# Shaping a minibinder against D-ribose pyranase

The starting design is a helical minibinder of 94 residues that sits with its second and third helices against a loop of bacterial D-ribose pyranase. Every structure and outcome here is a computed prediction, untested at the bench.

Target: MLKSIDPILTPDLLWLLASMGHGDDLVFVDANHPATRIAQSTHSQRLIQLPGISMETAIRAIMSVYPLDDFDPDPVRVMMPVDDPERVPDVQRAVLAEIERAAGRSVTPGKLARPDFYRAAAAGFGVVQVGDSRGYGCFLIRKGVIS

Starting design: SEEVEEAVEELLELGKKYLTEEQYKKFKRNLEFVAKLHGDNFEGWGQFLVYFFRRFAPVEVSVLRKFLEIVARYKGLSGEELEKFVEKYVREYQ

Backbone model:
Amino acid sequence: MLKSIDPILTPDLLWLLASMGHGDDLVFVDANHPATRIAQSTHSQRLIQLPGISMETAIRAIMSVYPLDDFDPDPVRVMMPVDDPERVPDVQRAVLAEIERAAGRSVTPGKLARPDFYRAAAAGFGVVQVGDSRGYGCFLIRKGVIS
Amino acid sequence: SEEVEEAVEELLELGKKYLTEEQYKKFKRNLEFVAKLHGDNFEGWGQFLVYFFRRFAPVEVSVLRKFLEIVARYKGLSGEELEKFVEKYVREYQ
Repeated sequence: MLKSIDPILTPDLLWLLASMGHGDDLVFVDANHPATRIAQSTHSQRLIQLPGISMETAIRAIMSVYPLDDFDPDPVRVMMPVDDPERVPDVQRAVLAEIERAAGRSVTPGKLARPDFYRAAAAGFGVVQVGDSRGYGCFLIRKGVIS
Repeated sequence: SEEVEEAVEELLELGKKYLTEEQYKKFKRNLEFVAKLHGDNFEGWGQFLVYFFRRFAPVEVSVLRKFLEIVARYKGLSGEELEKFVEKYVREYQ
């Protein structure tokens, strides 16, 4: 336990977040994704699993220490629903709200079709999988610099 | 601001010369965002240029220097201070 650090931020999760460089993507996914296989393709090959909490709770903890990129207009990218690309899944709206609160600005997510999301995820730094069963909880979150 | 808009225009004109069409479209999109978000904090623009060229459009150091010199001028630097600014980011790029 560290003073002023959310307990959700375990040593392994802190290591992952701290090890990411500016412009690296964190793969942040719900329980429904093939996180183990995706993680094997990532730079760190690390998978951090956060059971028993919602994605909102997890991202709030992460964003308390993780700077969002401010050089790309869509530092957050999401998987769009196959059946309705214009629909905003509940989990995406909830997670984006937490990211906006932490960043102090509006964030319009980039939208990726399913194959493009998995391709971009494989190029990411590492994977955090949350034990949240809601569908389309799939995000790429680009790390910025601490100013 | 008029300074910010002029800086964007000058950097985009240089981008047309050194970037492919695809790279230029992305450069314009990202640069306009950086200008909107960071305004006249031109130190942030130097960091952006290193980020962009390393990640999306690798160029010779001599080309990067041209972009950084524009930013340094809009930051109000000249002479030795301009060169220090440029060398800082060239070192970071390498």

The target loop offers an aromatic ring, F71, and a proline, P73, among the acidic D70, D72 and D74. Binder residues V34, Q47, F48 and Y51 gather around the ring, while F33 lies along the loop. The binder's K26 and R29 form salt bridges, and its N30, H38 and R55 hydrogen-bond to the target backbone.

Each mutant is made from, and compared with, the best design so far, called the reference. Residues belong to the binder unless marked as the target's.

## The helices facing the target loop

Q: Is the mutant carrying F56Y and P58E expected to bind the target worse?

A: No, far better, by prediction. In helix 3, F56 only grazes target R142. Tyrosine adds a hydroxyl, and Y56 hydrogen-bonds to target D72 and R142. Both it and Y51 now rest against that aspartate. Position 58, in a loop, makes no lasting contact before or after. The hydroxyl is a plausible cause, though the edits are not tested separately. Both enter the new reference.

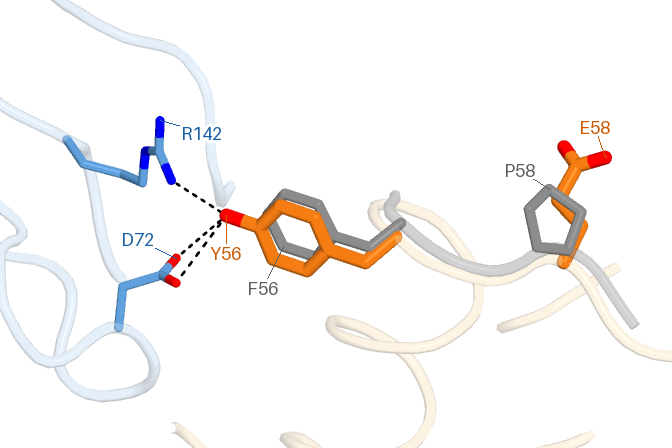
The F56Y and P58E mutant near target D72 and R142, with old side chains gray, new ones orange and target residues blue. Throughout, dashed lines are the polar contacts of just the one model drawn; some don't hold up in repeat predictions, and the text doesn't count them.

Q: Does the F33W mutant lose predicted affinity?

A: Yes, computed affinity is lost. In helix 2, F33 lies against the target from D70 to P73. Tryptophan adds hydrogen bonds to the loop backbone but stops packing against target D70, and H38 loses its packing and backbone bond there too. The larger ring seems to disturb the fit, and the reference keeps F33.

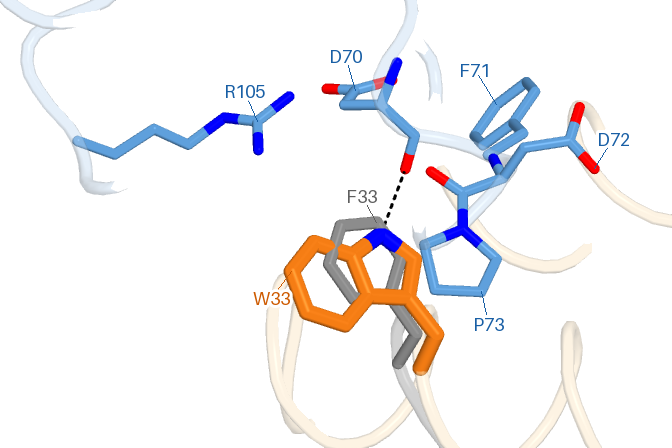
F33W beside target D70, F71, D72, P73 and R105.

Q: Does F48V damage binding in the model?

A: It does; predicted binding suffers badly. F48, in helix 3, presses against target F71. With valine the binder cannot be placed reliably, so its new contacts are unknown. A short side chain probably leaves a gap beside the target's ring. F48 stays.

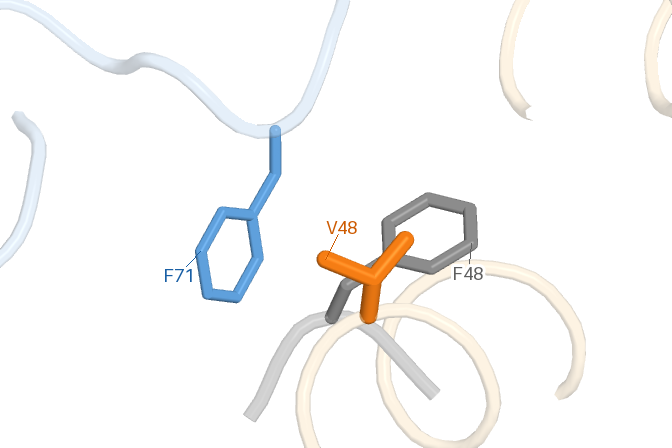
F48V with target F71.

Q: Would you expect K26N with R55D to make a better or a worse binder?

A: A far worse one, the model predicts. In the reference, K26 of helix 2 pairs with target D72, and R55 of helix 3 bonds to the backbone of target G23. The mutant has no dependable placement. Removing positive charges and adding a negative one may suit this acidic site poorly, but neither edit can be blamed alone. Both are dropped.

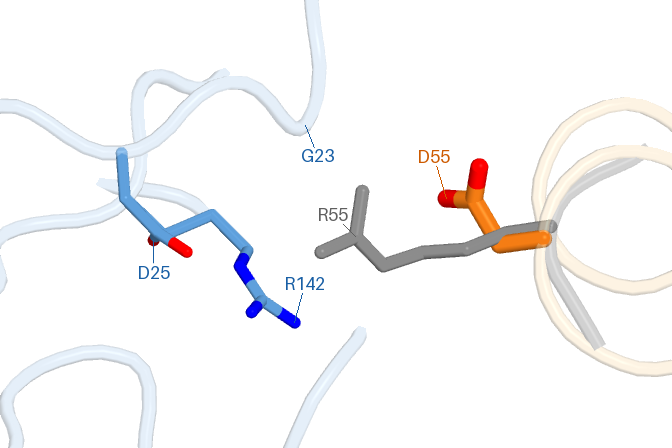
R55D, overlaid on the reference pose, with target G23, D25 and R142.

## Around the interface: helices 5 and 1

Q: Is K84R predicted to be deleterious to binding?

A: No, it is computed to be neutral. The edit keeps a positive charge in helix 5, where neither side chain holds a contact with the target. The reference is unchanged.

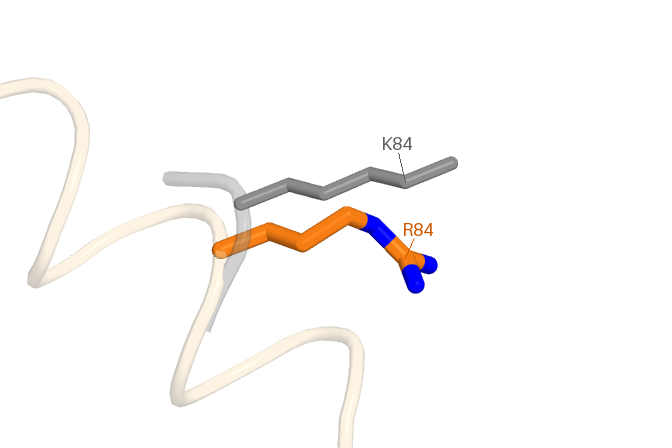
K84R, with no target residue near enough to draw.

Q: Is the E6R mutant going to bind worse in the model?

A: No, it is predicted to bind about equally. The charge reverses, but this helix 1 position engages the target in neither form, which probably explains the tolerance. The edit is not kept.

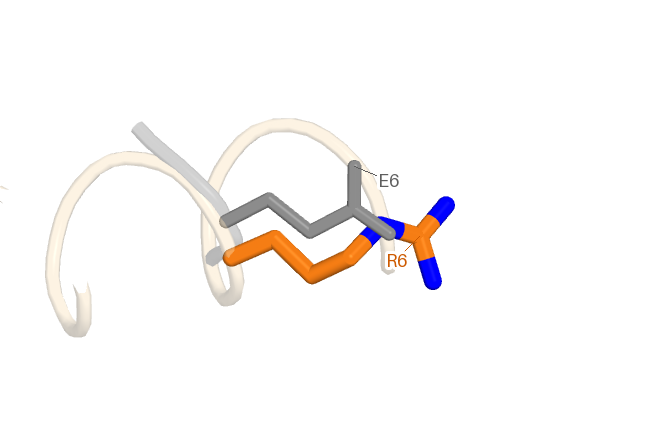
E6R, with no target residue within drawing range.

## Helix 3 and the target surface beside F71

Q: Does the Q47L mutant lose computed affinity?

A: No, predicted affinity is preserved. Leucine leans on target F71 as glutamine does, and also reaches target V145. The amide appears dispensable, yet the added contact brings no clear benefit. The reference retains Q47.

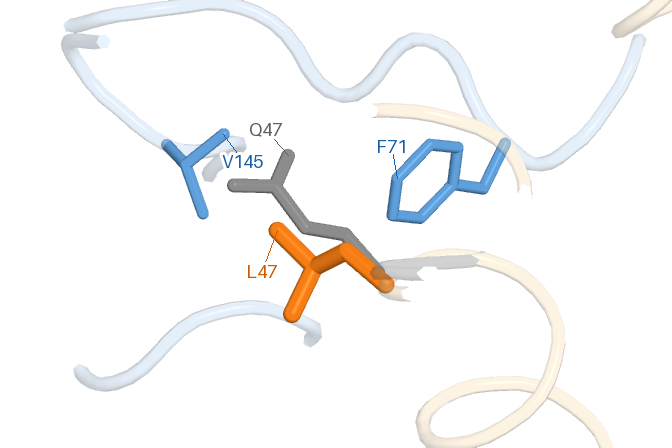
Q47L with target F71 and V145.

Q: Would you judge that G44K damages modelled binding?

A: It doesn't; predicted binding improves. Glycine, having no side chain, scarcely meets target F71. Lysine lies against that ring, forms a salt bridge with target D70 and hydrogen-bonds to target S147. Its hydrocarbon stem and charged tip seem well matched to a ring with an acidic neighbour. G44K joins F56Y and P58E in the reference.

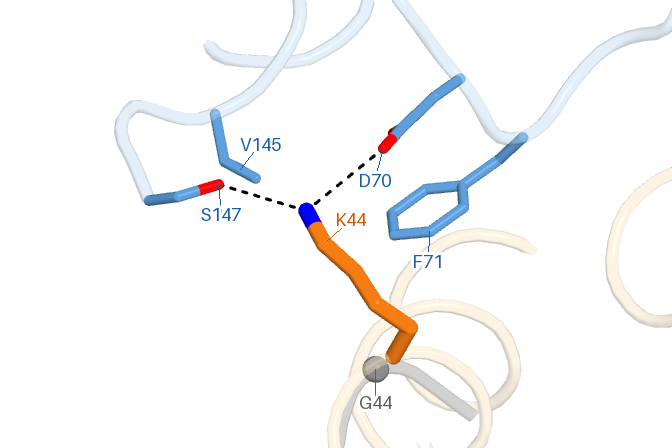
G44K among target D70, F71, V145 and S147.

Q: Does R55E turn this into a better or a worse binder?

A: A worse binder, by prediction. R55 sits near the like-charged target R142, so glutamate might look attractive. But E55 loses the backbone bond to target G23 and only brushes target H22, while Y51 and Y56 stop packing against target D72. The arginine's bond apparently outweighs any repulsion, and R55 stays.

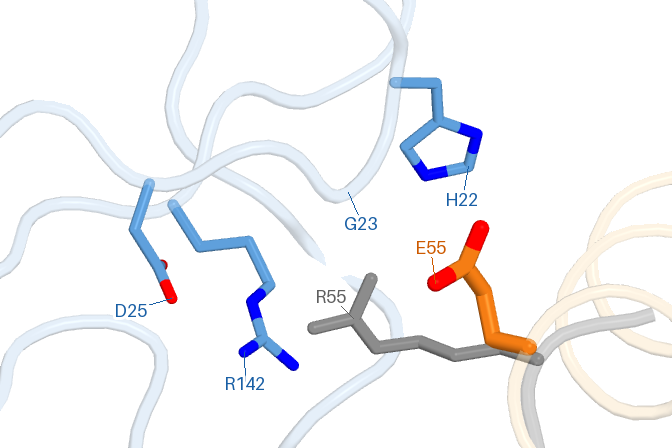
R55E near target H22, G23, D25 and R142.

## The contacts around target D72

Q: Is the pair N30L and F33I deleterious to modelled binding?

A: Yes, it is predicted to be severely so. In the reference, N30 of helix 2 hydrogen-bonds to target D72 and the backbone of target F71, while F33 covers the loop. Leucine's side chain cannot make those bonds, and isoleucine has no flat face. Either could matter, but the mutant gives no trustworthy arrangement to inspect. Neither edit is kept.

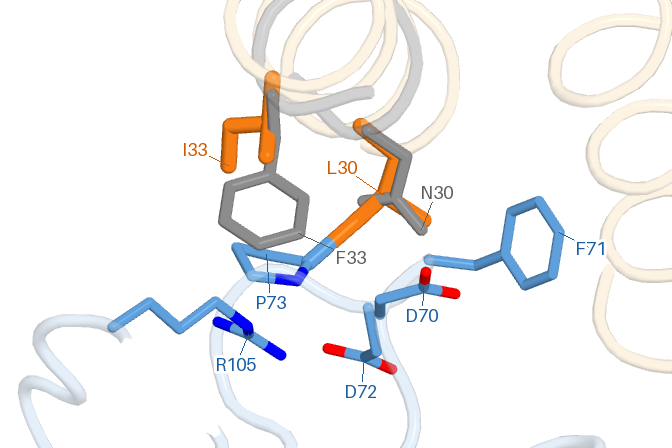
N30L and F33I with target D70, F71, D72, P73 and R105.

Q: Is the Y51D mutant expected to bind worse?

A: Yes, worse in the model. In the current reference, Y51 of helix 3 touches target H22, F71 and D72 and hydrogen-bonds to target D72 and R142. Aspartate keeps only the contact with target F71, and N30 and R55 lose their hydrogen bonds. R29 gains a salt bridge to target D72 and R55 settles against target G23, apparently too little compensation. Y51 remains.

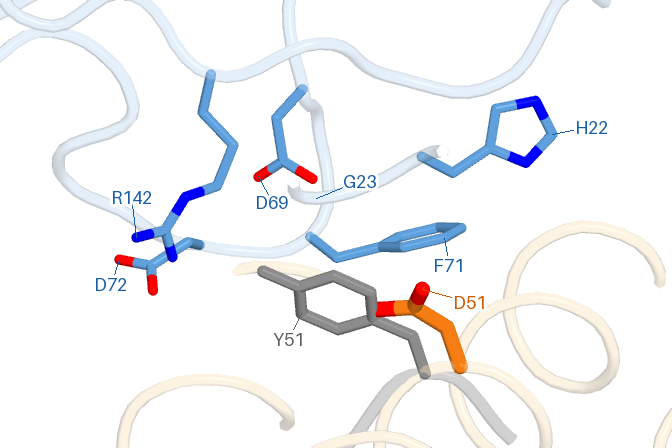
Y51D among target H22, G23, D69, F71, D72 and R142.

Q: Does the mutant with K26E and F33S lose predicted affinity?

A: Yes, the computed loss is large. E26 puts a negative charge beside target D72 in place of a salt bridge, and S33 reaches only target P73. N30 loses its hydrogen bonds and Q47 leaves target F71, although R29 picks up a bridge to target D72. Repulsion and lost packing may both contribute. The pair is discarded.

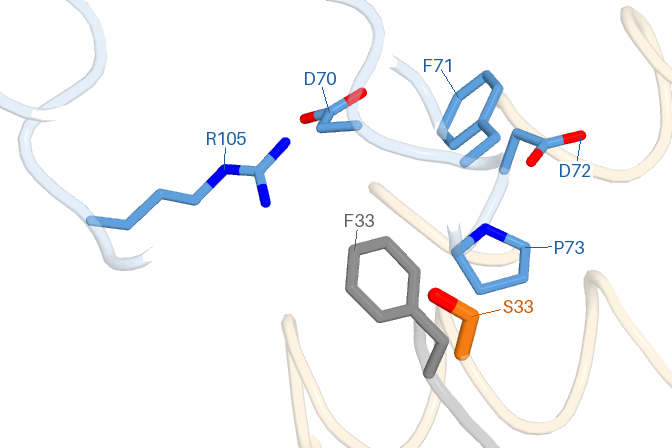
F33S beside target D70, F71, D72, P73 and R105.

## The contacts around target D70

Q: Do R29N and H38K together damage binding in the model?

A: They do; predicted binding suffers. Both lie in helix 2. N29 gives up arginine's salt bridge to target D74 and most of its contact with target P73. K38 still lies against target D70 but trades histidine's hydrogen bonds for a salt bridge, while K44 loses its own bridge there. The lysines may compete, though the edits' effects cannot be separated. The reference stands.

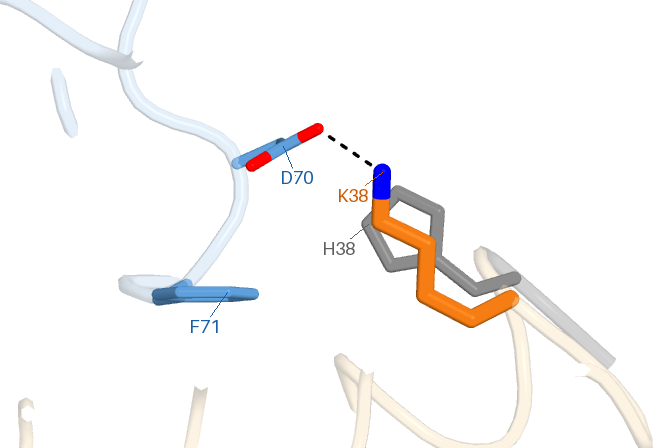
H38K with target D70 and F71.

Q: Would you expect a better or a worse binder from F33R?

A: A much worse one, as modelled. Arginine keeps only the packing against target P73 and brings positive charge close to target R105. H38's backbone bond and K44's bridge to target D70 disappear, as does Y51's bond to target R142. Even beside an acidic loop, positive charge seems to need careful placement. The edit is dropped.

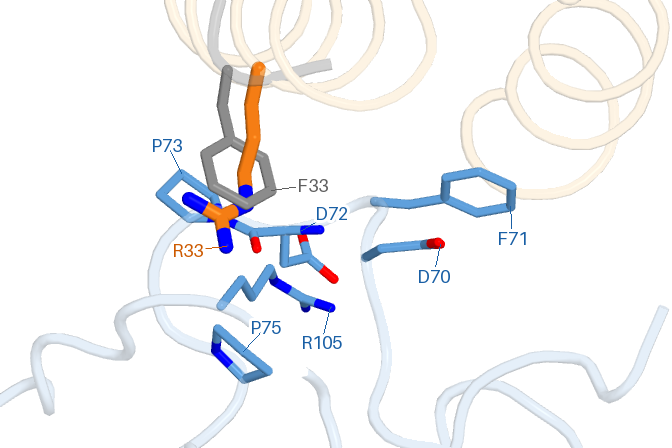
F33R with target D70, F71, D72, P73, P75 and R105.

Q: Is V34L with Q47V predicted to be deleterious?

A: Yes, computed binding weakens. These positions, in helices 2 and 3, touch target F71 before and after, so their own contacts do not explain the result. H38 loses its backbone bond to target D70, and Y51 loses its packing against target D72 and its bond to target R142. The reshaped pocket may seat the loop differently. Neither edit is carried forward.

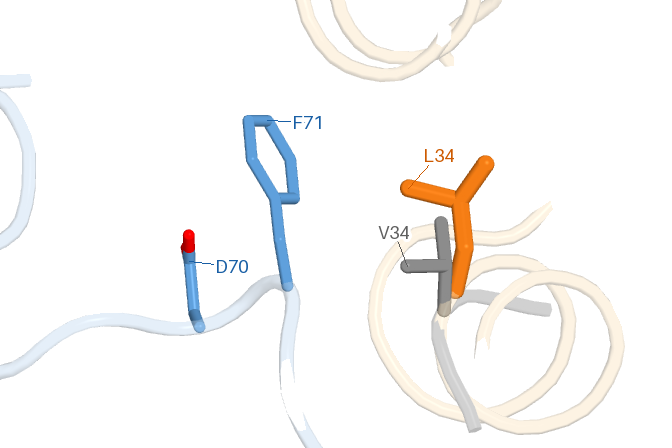
V34L beside target D70 and F71.

Q: Is the F33L mutant going to bind worse, by prediction?

A: Yes, worse in the model. Leucine still meets target F71, D72 and P73, but not target D70, which also loses H38's backbone bond and K44's salt bridge. R29's bridge to target D74 goes too. Hydrophobicity alone seems unable to replace the ring's shape, and F33 stays.

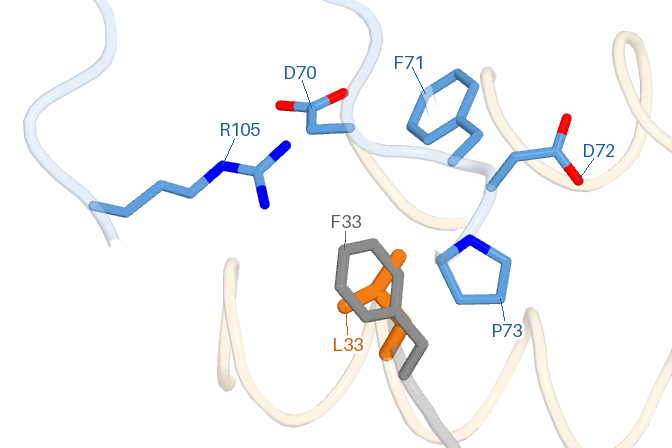
F33L with target D70, F71, D72, P73 and R105.

## The whole interface

The best design carries F56Y, P58E and G44K. It is predicted to bind far better than the start, with a confidently modelled interface.

Final design: SEEVEEAVEELLELGKKYLTEEQYKKFKRNLEFVAKLHGDNFEKWGQFLVYFFRRYAEVEVSVLRKFLEIVARYKGLSGEELEKFVEKYVREYQ

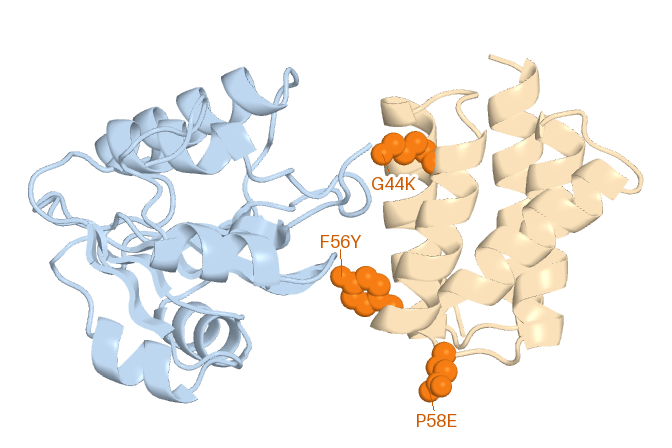
The final complex, with the target pale blue, the binder pale orange and side chains that differ from the start as orange spheres.

The predictions favor a binder that encloses target F71 and supplies polar partners to the acids beside it. Phenylalanine is preferred to valine at position 48, and to the larger, smaller and charged replacements tried at 33. Position 47 accepts glutamine or leucine. Around this core, the model favors lysine at 44, tyrosine at 51 and arginine at 55. The contacts also support Y56, N30 and H38 for hydrogen bonds, K26 and R29 for salt bridges, and V34 for packing, though these are only ever edited in pairs.

The changes to avoid, by prediction, are shrinking the central aromatic side chains, putting acids at 51, 55 and probably 26, and placing a positive charge at 33 beside target R105. The favored design adds contacts around target D70 and D72 while keeping its hold on F71 in the same target loop.